# Designing a minibinder against a halobacterial output domain

A site built from a strand edge and neighbouring helices poses a double chemical problem. The strand's backbone needs hydrogen bond partners in the proper register, while the nonpolar side chains beside it need cover that does not strand nearby charges away from water. The target here, a Halobacterial output domain-containing protein from Halobacteria, presented such a site.

Target sequence: MLLSVDRSEATDSQSPSFEVIAAVAEREGVDPTDIEPPEYEALYDVVNPEALDSLFAPRQDGSDRLPGRVEFMFNDYHIIVEGEGDVSVQDASV

Starting minibinder, 66 residues: GPPIYEAVLRERRLKDGSWRLVGTLWVNGVPVIRAEQIVPKSRAKLVRRTRQWMKDLFAARGVEVN

Backbone model:
């Protein structure tokens, strides 16, 4: 049976995808759950959040993460995710 | 008209034998997502997995990566 677990959170609170949403929400002065259409882009319309999280997740075989970097635009911010899933946010118009 | 999406994944072997994978999604000629990962030579079997992660990253835009 398909049952929804519809806690309207965008992702896990410790994942890179959530950290992106949280960082934008902090810059905007709103709650992370407010980062949704129509006022804001939803993250899943910009990048696949499961893929983003998987790129930076601990490996199933216990090996270290591979070095990686993802950059994208989200809600007019320049987002950089790198290292161990560390999120940097910059105003695109600065 | 509708946006023009282009998704490109490139793989390059570096001098030390590692692989650099770069995926870029372009919208109307502007790069909007860029992902990069270095796969060390000792873990070369992860290149296929990395390629798949990058393709999945772009799937939110409904774009198939060739």

All structures and binding outcomes below came from a predictive model, and none was measured.

At the start, the binder's third strand paired with the target backbone at P67, R69, E71 and M73, and its helix lay against target residues including V46, A51, L52 and L55. Each mutant was made from, and compared with, the best design up to that point, called the current lead.

## 1. V to D at position 32

Binder V32, on the third strand, made a backbone hydrogen bond with target M73. Changing it to D gave a predicted gain, and the mutant became the current lead.

D32 only grazed target E71, F72 and M73, while binder Q37 gained a hydrogen bond to the backbone of target L55. These contacts did not readily explain the gain.

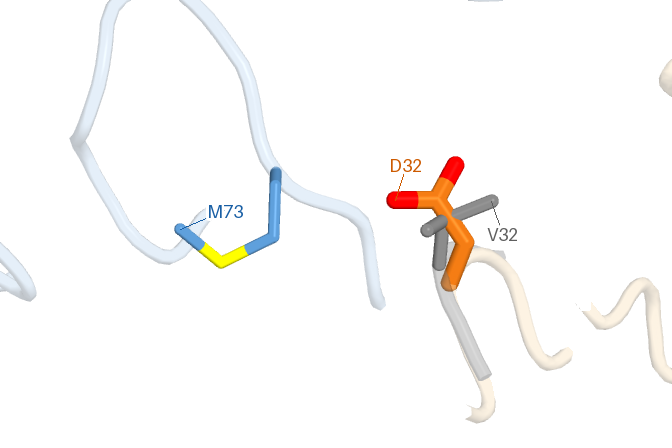
V to D at binder position 32 beside target M73, with the old side chain gray, the new one orange and target residues blue. These views use one predicted model apiece and draw its polar contacts as dashes; the description keeps to bonds found in a majority of the models.

## 2. L to E at position 57

In the binder helix, L57 rested against target V47, A51, L52 and V70 and shared a backbone hydrogen bond with target N48. With E here, computed binding went down sharply, and the edit was dropped.

The mutant could not be placed reliably on the target. Burying a carboxylate among nonpolar side chains probably cost too much in lost hydration.

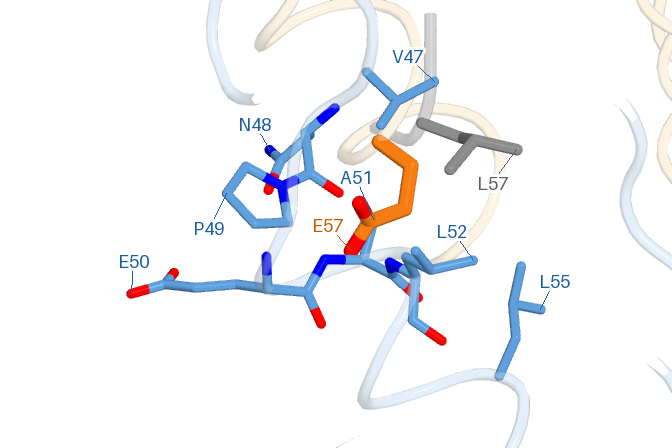
L to E at position 57, overlaid on the earlier design's pose, near target V47, N48, A51, L52 and L55.

## 3. R to E at position 43 and W to L at position 53

Binder loop residue R43 hydrogen bonded to target S63 and D64, touched target L66 and lay near the like charge of target R59. Binder W53, in the helix, covered target S54 and L55. Predicted binding was improved, and both edits were carried forward.

E43 formed a salt bridge with target R59, and L53 kept the partners of W53. Turning repulsion into attraction is a plausible reason, although neither edit was tested alone.

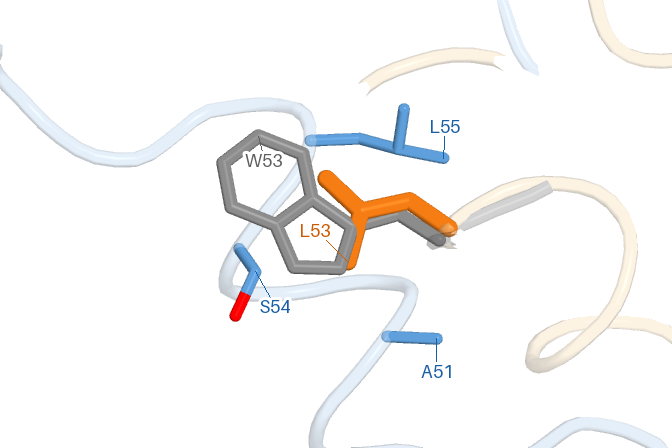
W to L at position 53, with target A51, S54 and L55.

## 4. D to P at position 32 and Q to R at position 37

In the current lead, binder D32 paired with the backbone of target M73. Binder Q37, further along the strand, bonded to the backbone of target L55 and touched target L66. The result was a predicted loss, so neither edit was kept.

R37 retained those contacts, but P32 lost the bond to target M73. Proline has no amide hydrogen and fits strands poorly, which may explain the loss, though R37 could also have contributed.

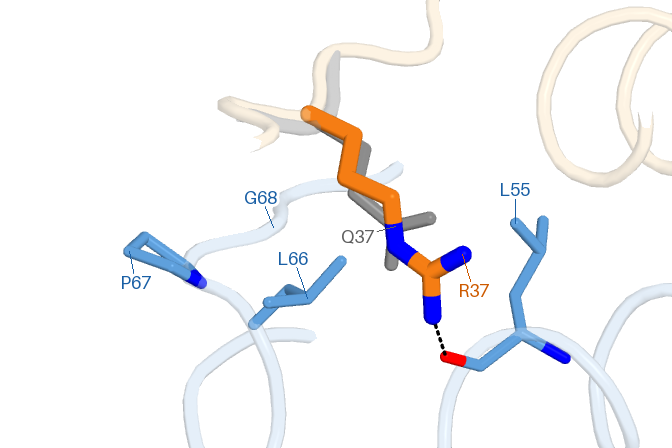
Q to R at position 37, with target L55, L66, P67 and G68.

## 5. A to S at position 60

Binder A60, in the helix, sat against target D45 and V47. With S in its place, predicted binding was essentially unchanged, and the current lead stood.

S60 hydrogen bonded to the backbone of target Y44 but no longer touched target V47. A new hydrogen bond often just replaces one to water, which may be why it brought no benefit.

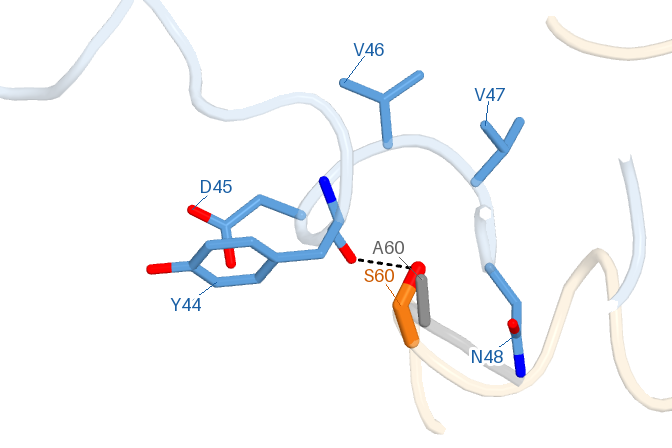
A to S at position 60, with target Y44 through N48.

## 6. D to G at position 56 and R to F at position 61

Binder D56 bonded through its backbone to target N48. Later in the helix, binder R61 lay against target V46 and hydrogen bonded to its backbone. The pair of edits was predicted to weaken binding and was discarded.

G56 kept its bond, whereas F61 touched target V46 without bonding to it. Either that missing bond or glycine's tendency to loosen a helix could have been responsible.

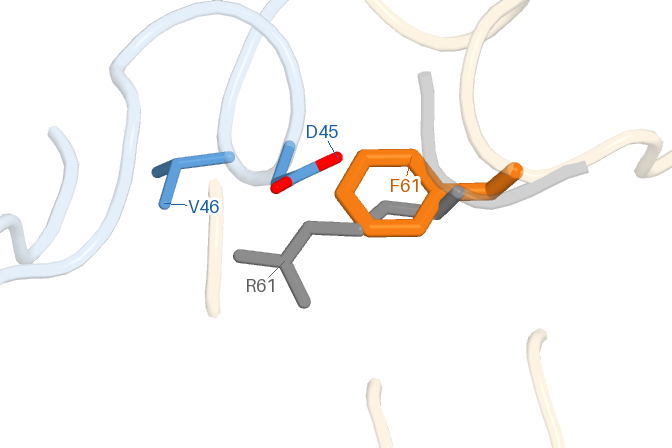
R to F at position 61, with target D45 and V46.

## 7. T to Y at position 50

Binder helix residue T50 had only marginal contact with target L66. Computed binding stayed about level with Y, and the edit was not adopted.

The ring reached target L55 and L66, while binder Q37 gave up its contacts with them. The mutant seems to have traded one set of interactions for another.

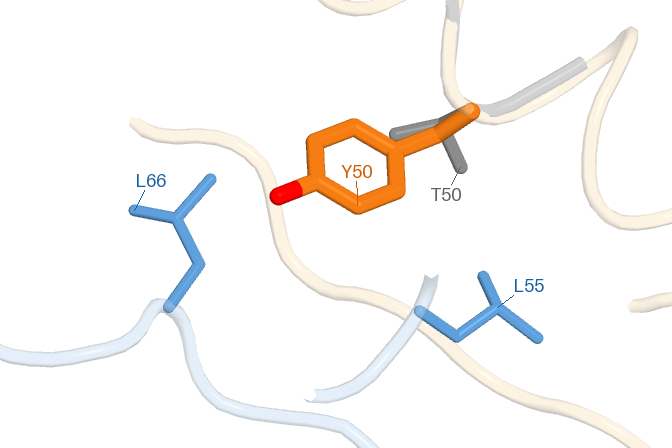
T to Y at position 50, with target L55 and L66.

## 8. G to A at position 23 and I to F at position 38

Binder G23, on the second strand, had no consistent target contact. Binder I38, on the third, touched target P67 and paired with its backbone. Computed binding went up, making this mutant the current lead.

F38 kept the same contacts, and A23 stayed off the interface. Binder Q37, M54 and L57 now settled against target L55. A better seated helix may have helped, but the credit cannot be divided between the edits.

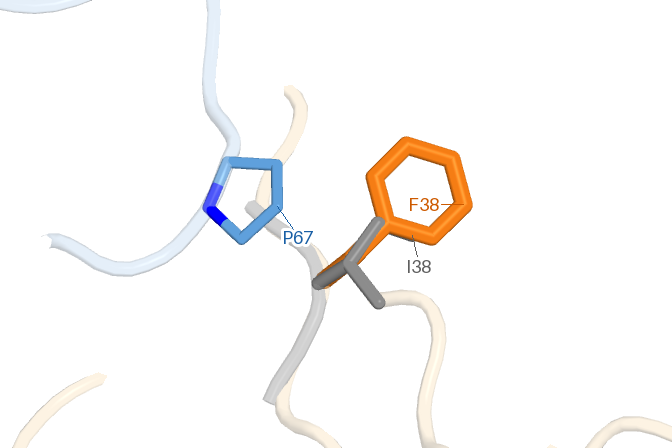
I to F at position 38, with target P67.

## 9. D to Y at position 32 and E to W at position 36

Binder D32 touched target M73 and paired with its backbone, while binder E36 paired with the backbone of target R69. Predicted binding was reduced, and the current lead was retained.

Both backbone bonds survived, and W36 leaned on target R69, but Y32 lost the packing against target M73 and binder R61 let go of target V46. Removing a negative charge near target R69 may also have mattered.

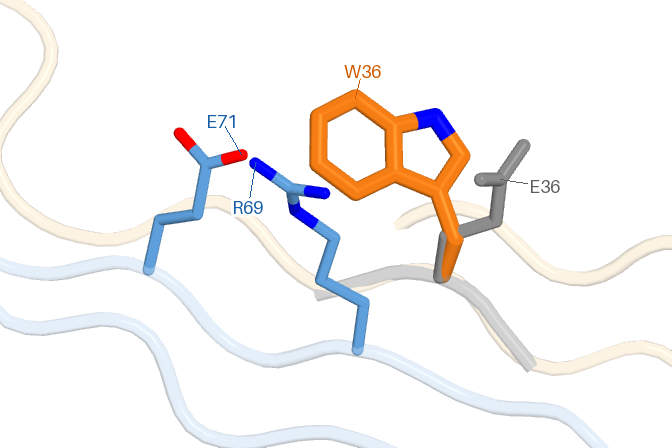
E to W at position 36, with target R69 and E71.

## 10. L to G at position 46 and D to Y at position 56

In the helix, binder L46 contacted target L66, and the backbone of binder D56 bonded to target N48. This mutant showed a predicted loss and was set aside.

G46 made no lasting contact, Y56 merely brushed target N48 and A51, and binder F38 lost its backbone bond to target P67. Either edit could have loosened the helix's hold.

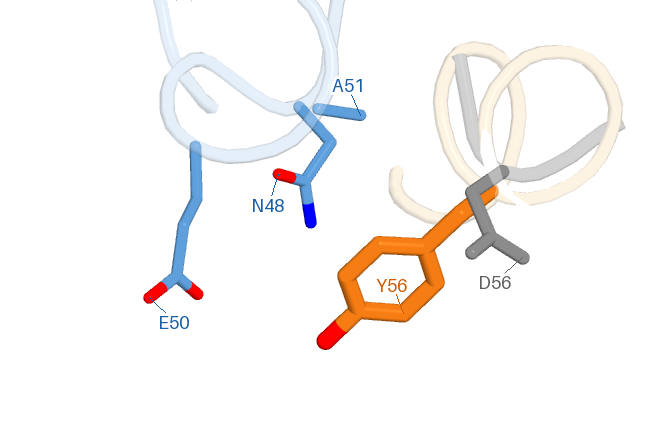
D to Y at position 56, with target N48, E50 and A51.

## 11. R to K at position 34 and D to S at position 56

Binder R34, in the strand, and D56, in the helix, used their backbones to bond to target E71 and N48, respectively. The edits left predicted binding about the same and were not carried forward.

K34 and S56 made the same bonds. Backbone contacts can probably tolerate modest polar substitutions that preserve the local shape.

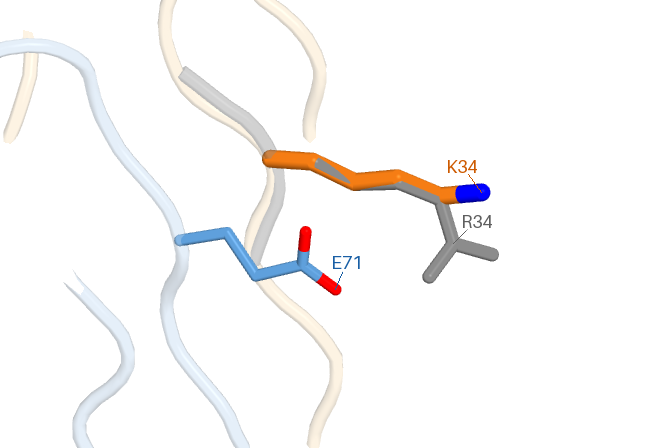
R to K at position 34, with target E71.

## 12. V to W at position 39

Binder V39, at the end of the third strand, scarcely reached target L66. W produced a large predicted loss and was rejected.

W39 only skimmed target R65 and L66. Binder F38 lost its bond and packing with target P67, and binder L46 left target L66. The bulky ring probably displaced its neighbours, so even a residue with little target contact may have no room to grow.

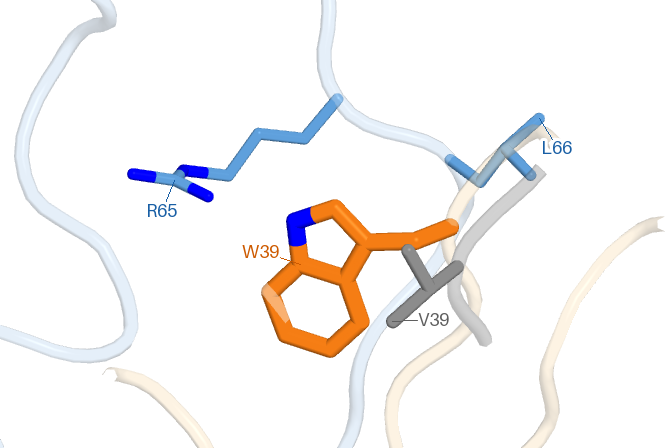
V to W at position 39, with target R65 and L66.

## 13. D to V at position 32 and F to I at position 38

Binder D32 and F38 touched and paired with target M73 and P67, respectively. When both were returned to their starting residues, computed binding went down, so the current lead stayed.

The backbone bonds persisted, but V32 did not pack against target M73, and binder Q37 shifted from target L55 to L66. The loss agreed with mutant 1 in favoring D over V, but left the separate value of F38 unresolved.

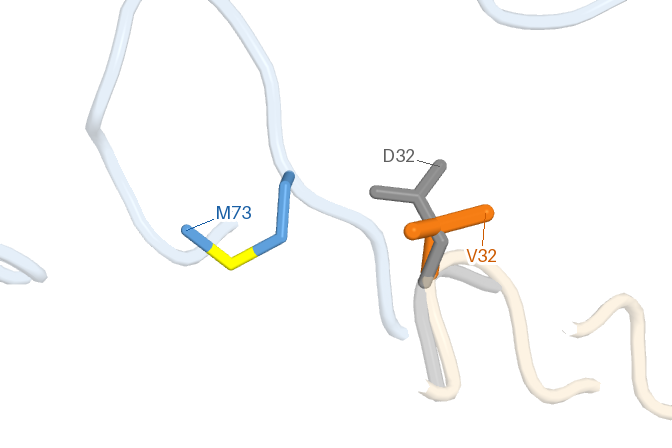
D to V at position 32, with target M73.

## 14. F to I at position 38 and L to N at position 53

Binder F38 lay against target P67 and bonded to its backbone, and binder L53 covered target S54 and L55. Together the edits were predicted to weaken binding, and neither was kept.

I38 preserved the contacts with target P67. N53 touched only target L55, from which binder Q37 and M54 lost their packing. A polar amide may cover this leucine poorly, although the edit at position 38 could share the blame.

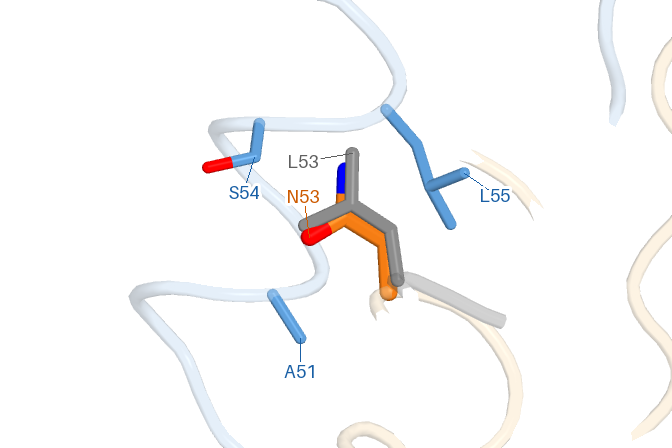
L to N at position 53, with target A51, S54 and L55.

## 15. E to Y at position 36 and D to H at position 56

The backbones of binder E36 and D56 bonded to target R69 and N48, respectively. Predicted binding was reduced, leaving the current lead in place.

Y36 kept its bond and rested on target R69, while H56 lost the bond to target N48. As in mutants 9 and 10, a ring replacing one of these acids accompanied a loss, though never as a lone edit.

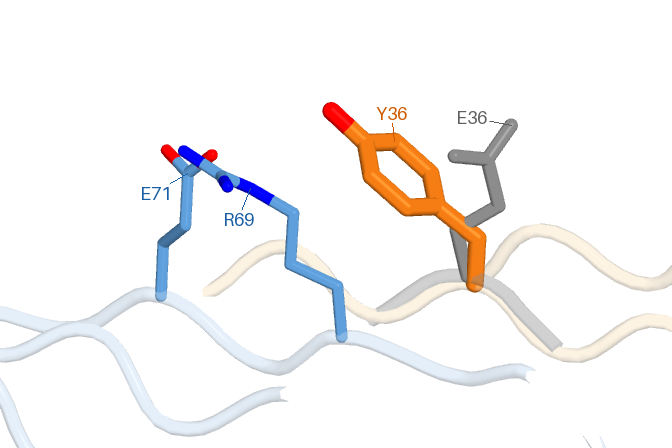
E to Y at position 36, with target R69 and E71.

## 16. E to R at position 43 and R to Y at position 61

Binder E43 formed the salt bridge with target R59. Binder R61 bonded to the backbones of target D45 and V46 and lay against the latter. Computed binding fell steeply, and the mutant was discarded.

No dependable bound arrangement emerged. Renewed repulsion from target R59 and the loss of arginine's hydrogen bonds at position 61 are both plausible causes.

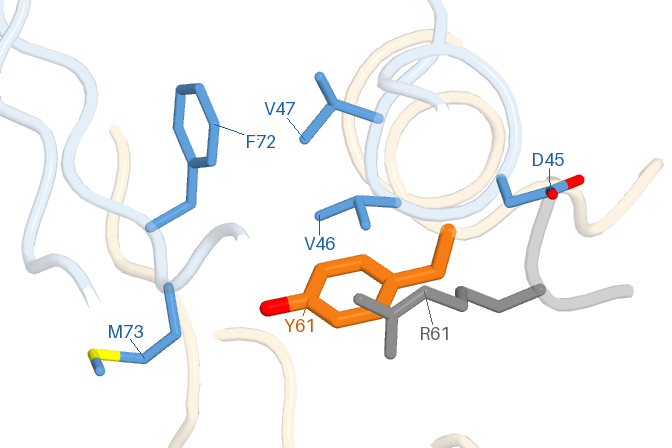
R to Y at position 61, overlaid on the earlier design's pose, near target D45, V46, V47, F72 and M73.

## What this target wants from a binder

The best design was mutant 8, whose predicted binding was greatly improved over the start. It carried the new residues A23, D32, F38, E43 and L53.

Final sequence: GPPIYEAVLRERRLKDGSWRLVATLWVNGVPDIRAEQFVPKSEAKLVRRTRQLMKDLFAARGVEVN

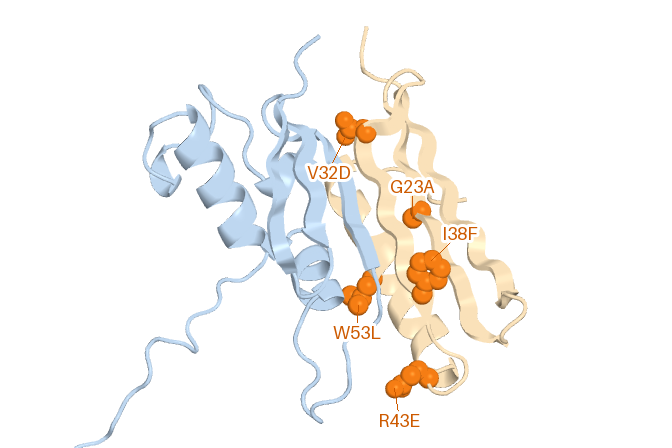
The final complex, with the target pale blue, the binder pale orange and side chains that differ from the start as orange spheres.

The predictions favor a binder strand whose positions 32, 34, 36 and 38 pair with target M73, E71, R69 and P67, with binder I33 against target V47 and F72. D was preferred to V at position 32, and either R or K served at 34. F38 was favored together with A23.

On the binder helix, they favor aliphatic side chains: L57 against target A51, L52, L55 and V70, L53 and M54 over target L55, and L46 on target L66. Around this patch, they favor an acid at binder position 43 facing target R59, a small polar residue such as D or S at 56, and R at 61 to reach the backbones of target D45 and V46. These polar preferences rest on paired edits.

The clearest things to avoid are a negative charge at binder position 57 and a bulky ring at 39, each of which alone caused a large predicted loss. Less certainly, the predictions disfavor proline at 32, a positive charge at 43, glycine in the helix, a polar residue at 53, and aromatic rings at 32, 36, 56 or 61.